A tryptophan, set in a strand between an acidic pair and a phenylalanine, is the most distinctive residue of this site on a YopX protein domain-containing protein from Bacteroidota. The binder is a 122-residue nanobody, numbered sequentially rather than by an antibody convention. All structures and binding effects described here are computed, not measured.

Target sequence: MCLKDNADQFKKWTKVSLEGECGVIVDIKGLSTIIRWDTPKENDFEDWFSCWGTFIEMGGEIIDKDYKFVFINDNGTLKK

Starting nanobody: EVQLLESGGGEVQPGGSLRLSCAASGSTFSGYTDSWYRQAPGKQREWVSTIFNNGRIYYAESVKGRFTISRDNAKNTLYLQMSSLRAEDTAVYYCARFDYDIDNRDDYGEYWGQGTLVTVKP

Co-folded model of the target and the binder:
């Protein structure tokens, strides 16, 4: 079930976690939400289509805006 | 335009196994994310599992350890291997695909199959 009522909590630059991985929302367009995971891979993006209800059902969470990523900057680019 | 066709549903005893298939055709973009959903009579549609374009796989807690999603990209077919089936798994199962251009996220489509019925006898 899509939980679109939570859409205002999942803005661009929101930090999230899912199954022990942390990441940041780098883009939102219509039904498309793009998460960049905090990994050393150059292009570790994950396209989330449809609503955030599925993300929550999978155990996804919004995490602290001050959380410090290991591999990526807060804008999703790799640290140099 | 993408068309999705589910198959493999049927009746099974508790503890039994079934393999669902979802044959996709007409994909025109460079990436896709595939999911299974299910809907029991009188209930809202429930997410079951997703395999993302990057290969990450997630399961609903209620099916974790019992169901396995997989995808054969050469055959453009999505699978759901169900084992240790229970009465509460009885539902119409739907596959869904988001078909999209990896380089231009404005180009996408959402597609659903017609559903295949799985009945786990009491």

At the outset, the nanobody's CDR2 lies against target E46, D47 and W48, its CDR3 reaches target F49 and D27, and its framework meets target E19, E57 and M58. Each variant is built on and compared with the reference, the best design so far, which is initially this one.

## Variant 1: Y58P

With Y58P in CDR2, predicted affinity sinks far below that of the reference. The tyrosine rests against target L18, E19 and M58, whereas the proline variant cannot be placed reliably. Proline removes a broad packing surface and constrains the backbone, and either could be responsible.

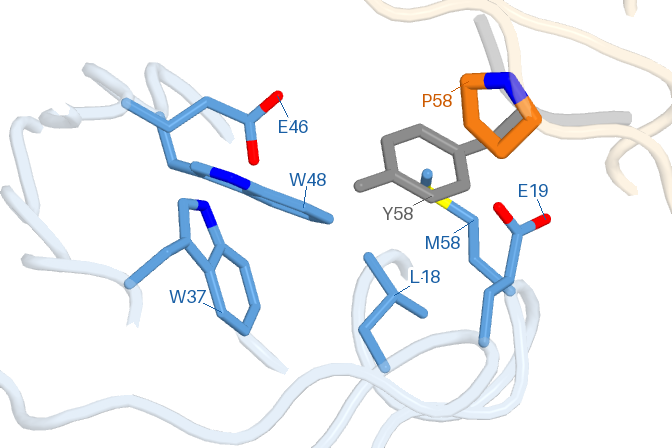
Y58P near target L18, E19 and M58, with the old side chain in gray, the new one in orange and target residues in blue. Throughout, dashed lines are the polar contacts of just the one model drawn; a bond that most other predictions lack is treated as absent in the text.

## Variant 2: Y58D

What Y58D produces is much weaker predicted binding. The contacts with target L18, E19 and M58 again give way to an uncertain pose. Aspartate would bring negative charge near target E19, but the similar result with proline suggests that losing the aromatic ring is the common cost.

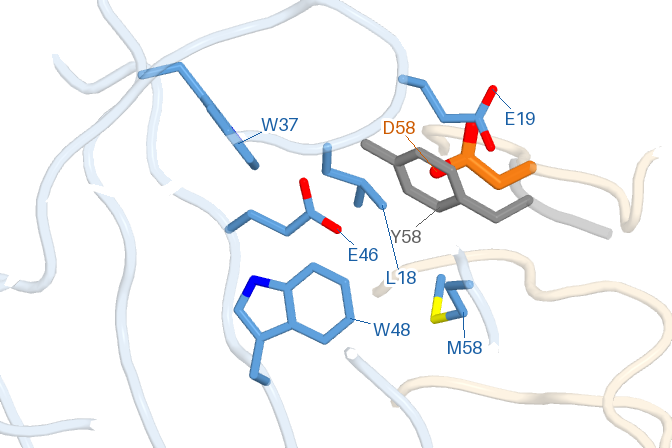
Y58D beside target L18, E19 and M58.

## Variant 3: R105P/E110Y

Set against the reference, the CDR3 double mutant R105P/E110Y is predicted to bind more weakly. Binder R105 forms a salt bridge with target D27 and leans on target I34, while binder E110 has no consistent partner. The variant yields no dependable pose, and the two mutations cannot be weighed separately here.

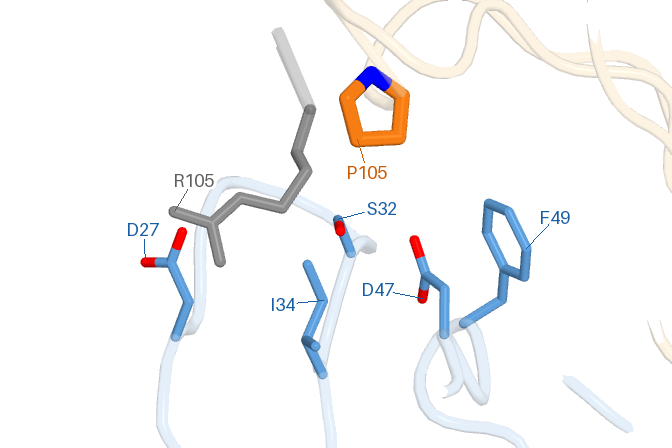
R105P with target D27, S32, I34, D47 and F49.

## Variant 4: R105V

The computed affinity of R105V falls below that of the reference. Valine is hydrophobic but cannot replace the salt bridge to target D27, and the binder's placement becomes uncertain. The position appears to need something of arginine's reach or charge.

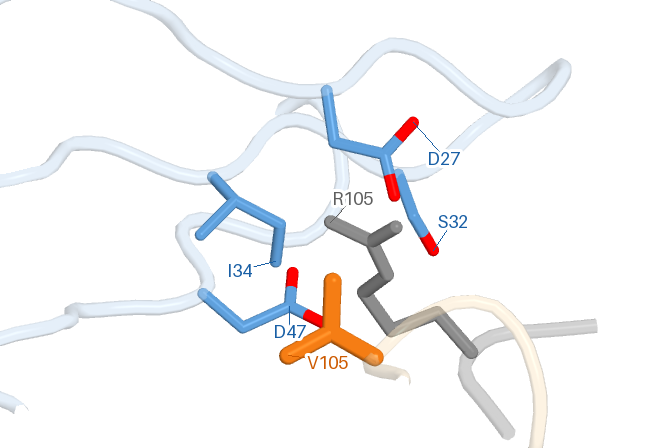
R105V near target D27, S32, I34 and D47.

## Variant 5: N54S

N54S, in CDR2, produces tighter predicted binding and becomes the reference. Asparagine hydrogen-bonds to target E46; the shorter serine bonds instead to target D47 and touches target F45.

The pose also shifts. Binder T33 gains a hydrogen bond to the backbone of target W48, and binder F52 exchanges target E46 for F49 and M58. Binder R56 loses its salt bridge to target D44 and its packing against E46. The benefit may come from this reseating as much as from serine's own bond.

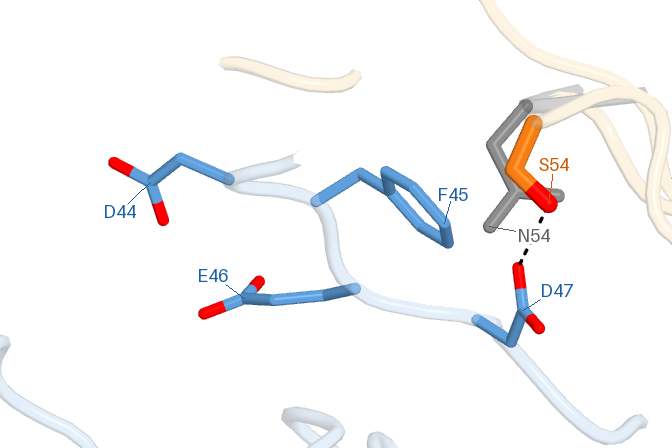
N54S alongside target D44, F45, E46 and D47.

## Variant 6: R56W

Compared with the new reference, R56W is expected to bind far more weakly. This CDR2 arginine pairs with target E21 and D47 and lies against target W37 and F45. Tryptophan gives no reliable pose, plausibly because it puts a bulky, uncharged ring among acidic groups.

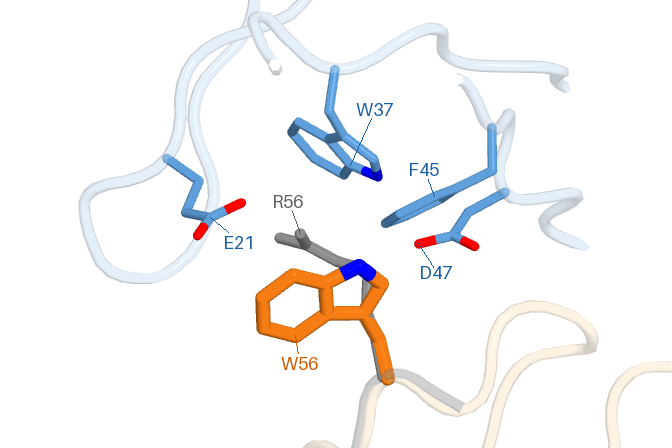
R56W laid onto the earlier design's pose, with target E21, W37, F45 and D47.

## Variant 7: R105P

With R105P alone, modelled affinity drops below that of the reference. The arginine now bridges target D27 and E46 and also contacts target K29, I34 and W48; proline keeps only K29. The pose moves, and although binder S54 gains a hydrogen bond to target E46, binder T33 loses its bond to target W48. The cost therefore seems to spread beyond CDR3.

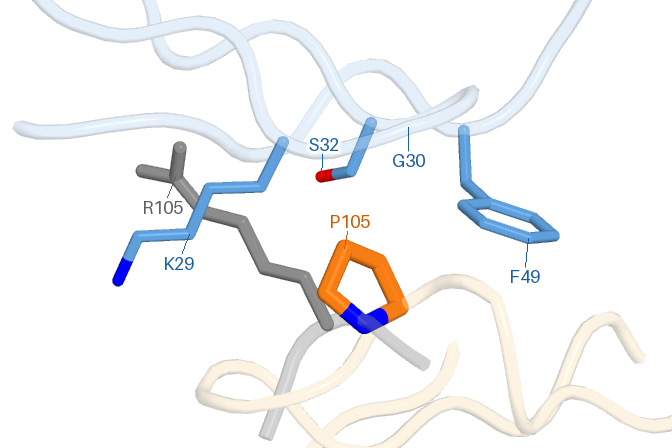
R105P with the old binder laid onto the new pose, near target K29, G30, S32 and F49.

## Variant 8: F52I

What F52I yields in the model is weaker binding. The CDR2 phenylalanine spans target D47, W48, F49 and M58, whereas isoleucine reaches only target E46. In the shifted pose, binder T33 and S54 lose their hydrogen bonds to target W48 and D47. Hydrophobicity alone seems insufficient, and the flat ring may help to align these polar contacts.

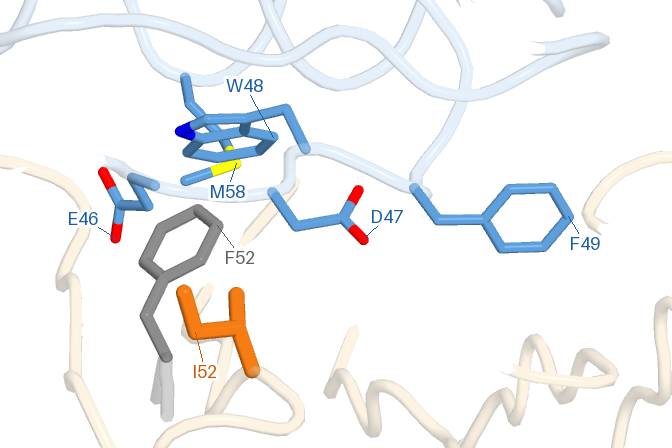
F52I among target E46, D47, W48, F49 and M58.

## Variant 9: R56I

Next to the reference, R56I is predicted to bind much more weakly. Isoleucine cannot reproduce the salt bridges to target E21 and D47, and no trustworthy pose emerges. Together with R56W, this suggests that hydrophobic side chains suit this partly acidic patch poorly.

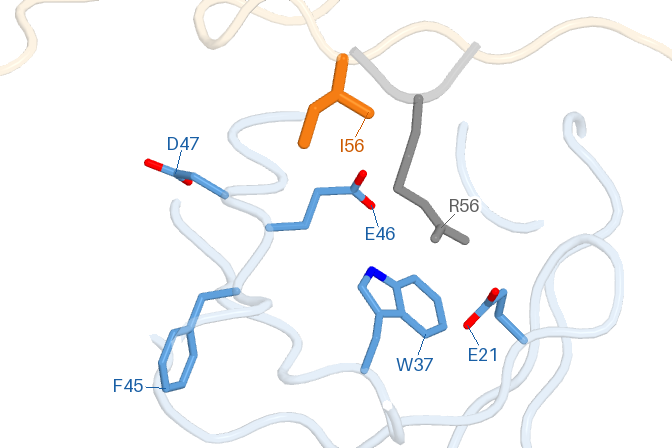
R56I near target E21, W37, F45, E46 and D47.

## Variant 10: F98L

The predicted affinity of F98L rises above that of the reference, and the mutation is carried forward with N54S. This CDR3 phenylalanine touches target S32, W48, F49 and S50, while leucine settles against W48 alone. The contacts do not explain the gain, although a smaller, more flexible side chain may be easier to accommodate.

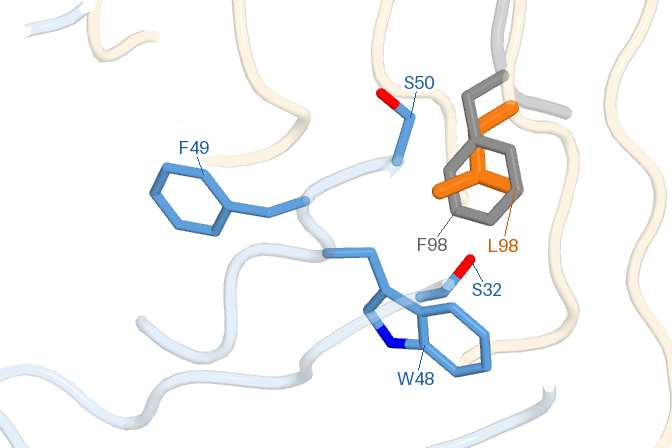
F98L beside target S32, W48, F49 and S50.

## Variant 11: R56N/E110R

R56N/E110R brings tighter computed binding, and both mutations join the reference. In CDR2, asparagine replaces the salt bridges to target E21 and D47, and the packing against W37, with a hydrogen bond to D47. In CDR3, glutamate only grazes target S50, whereas arginine lies against it and forms a hydrogen bond.

Binder D107 also gains a bond to target S32, while binder R105 stops packing against target D27 and K29. Asparagine may be tolerated because it keeps a polar link to the acidic strand, and arginine may suit an acid-rich target better than glutamate does. Neither mutation is tested alone, so the gain belongs to the pair.

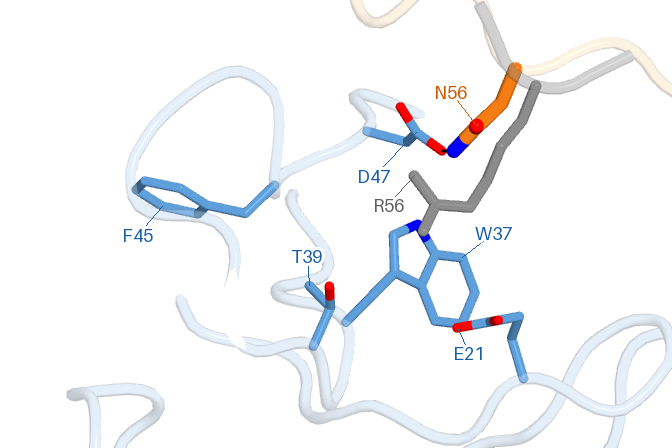
R56N with target E21, W37, T39, F45 and D47.

## Variant 12: D107L

D107L and the reference are predicted to bind about equally, and the mutation is not kept. This CDR3 position trades its hydrogen bond to target S32 for packing against target W48. Elsewhere, binder T50 replaces binder Y58 in contacting target M58. The gains and losses appear to cancel.

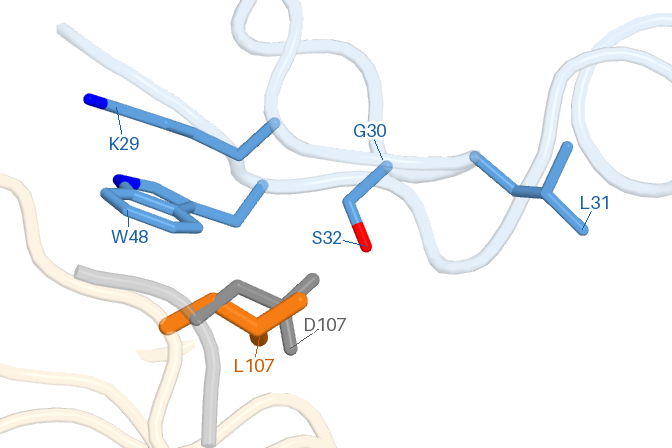
D107L near target K29, G30, L31, S32 and W48.

## Variant 13: F52E/D107I

The expected affinity of F52E/D107I lies far below that of the reference. The mutations remove the ring that covers target D47, W48, F49 and M58 and the side chain that bonds to target S32, leaving the pose unresolved. Since binder position 107 tolerates leucine, glutamate beside target D47 is the likelier cause, though this variant does not isolate it.

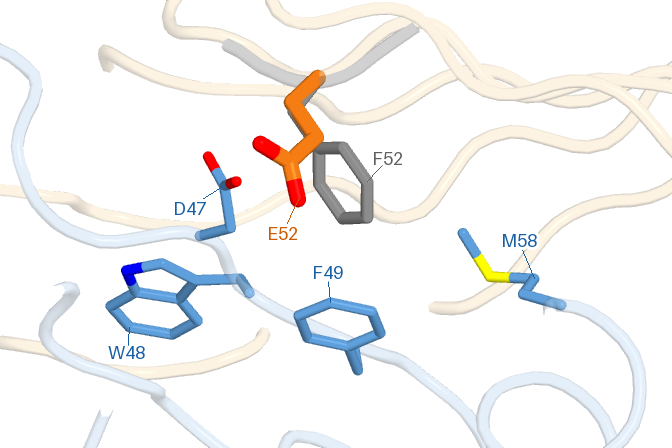
F52E laid onto the earlier design's pose, with target D47, W48, F49 and M58.

## Variant 14: R105K

What R105K produces is far weaker modelled binding. Lysine nevertheless retains arginine's salt bridge to target E46 and its packing against target I34 and W48, so the local contacts do not account for the loss. The losses lie in CDR2, where binder F52 parts from target F49, binder S54 parts from target D44, and binder N56 loses its bond to target D47. Binder L98 picks up target F49. Arginine's broad guanidinium group may help to seat the whole interface in a way that charge alone cannot.

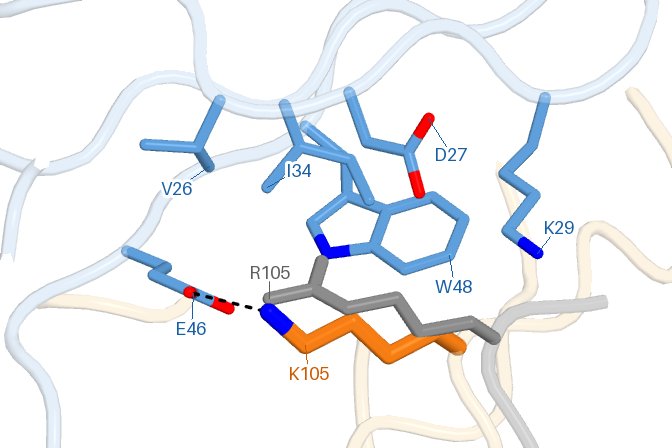
R105K among target D27, K29, I34, E46 and W48.

## Variant 15: N56K/R110S

Relative to the reference, N56K/R110S is computed to bind much more weakly. The side chains that hydrogen-bond to target D47 and S50 are both replaced, and the complex has no well-defined arrangement. Lysine may fit poorly despite its complementary charge, or serine may be too short to reach its partner; the pair leaves this open.

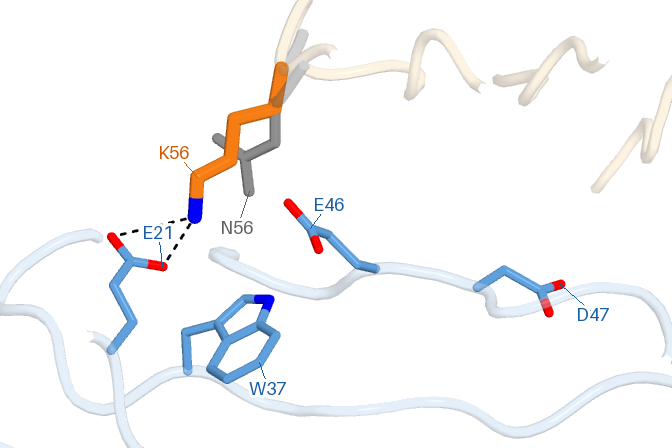
N56K near target E21, W37, E46 and D47.

## Variant 16: S54K

With S54K, predicted affinity falls far below that of the reference. Serine sits against target D44 and hydrogen-bonds to target D47, while lysine merely brushes target D44 and F45. As serine also outranks asparagine, a compact polar group seems to matter more here than positive charge.

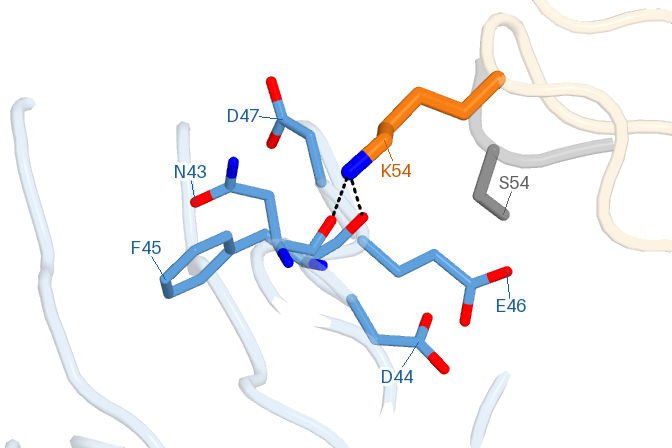
S54K alongside target N43, D44, F45, E46 and D47.

## The resulting design

The best design overall is variant 11, which carries N54S/R56N/F98L/E110R and is predicted to bind far more tightly than the starting nanobody, through a confidently modelled interface.

Final sequence: EVQLLESGGGEVQPGGSLRLSCAASGSTFSGYTDSWYRQAPGKQREWVSTIFNSGNIYYAESVKGRFTISRDNAKNTLYLQMSSLRAEDTAVYYCARLDYDIDNRDDYGRYWGQGTLVTVKP

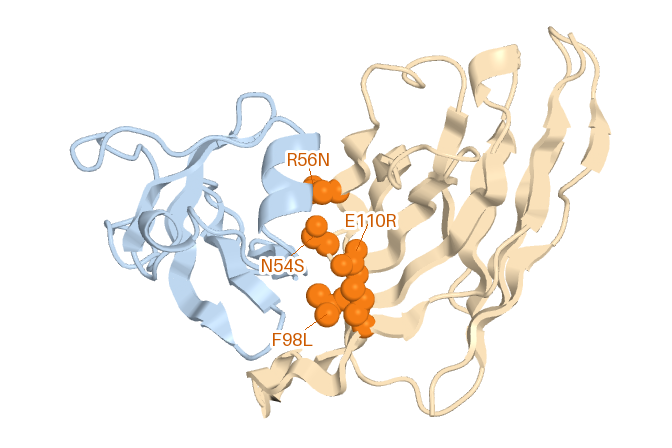
The final complex, with the target in pale blue, the binder in pale orange and the side chains of N54S/R56N/F98L/E110R as orange spheres.

The predictions favor a binder that surrounds target W48, with binder F52, L98, Y100 and R105 against the residue and binder T33 bonded to its backbone. Aromatic rings are preferred at binder positions 52 and 58, leucine over phenylalanine at 98, and arginine specifically at 105. Target D47 is best met by the small polar binder residues S54 and N56, the latter supported only in combination with R110, which bonds to target S50. Framework Y37, W47 and K64 add contacts with the target's helix and E19, although they are never varied.

Binder position 107 accepts either aspartate or leucine. The predictions disfavor proline or aspartate at 58, isoleucine at 52, lysine at 54, hydrophobic residues at 56 and every replacement tried at 105. Although the site is acidic, they reward positive charge only where the side chain also appears to fit.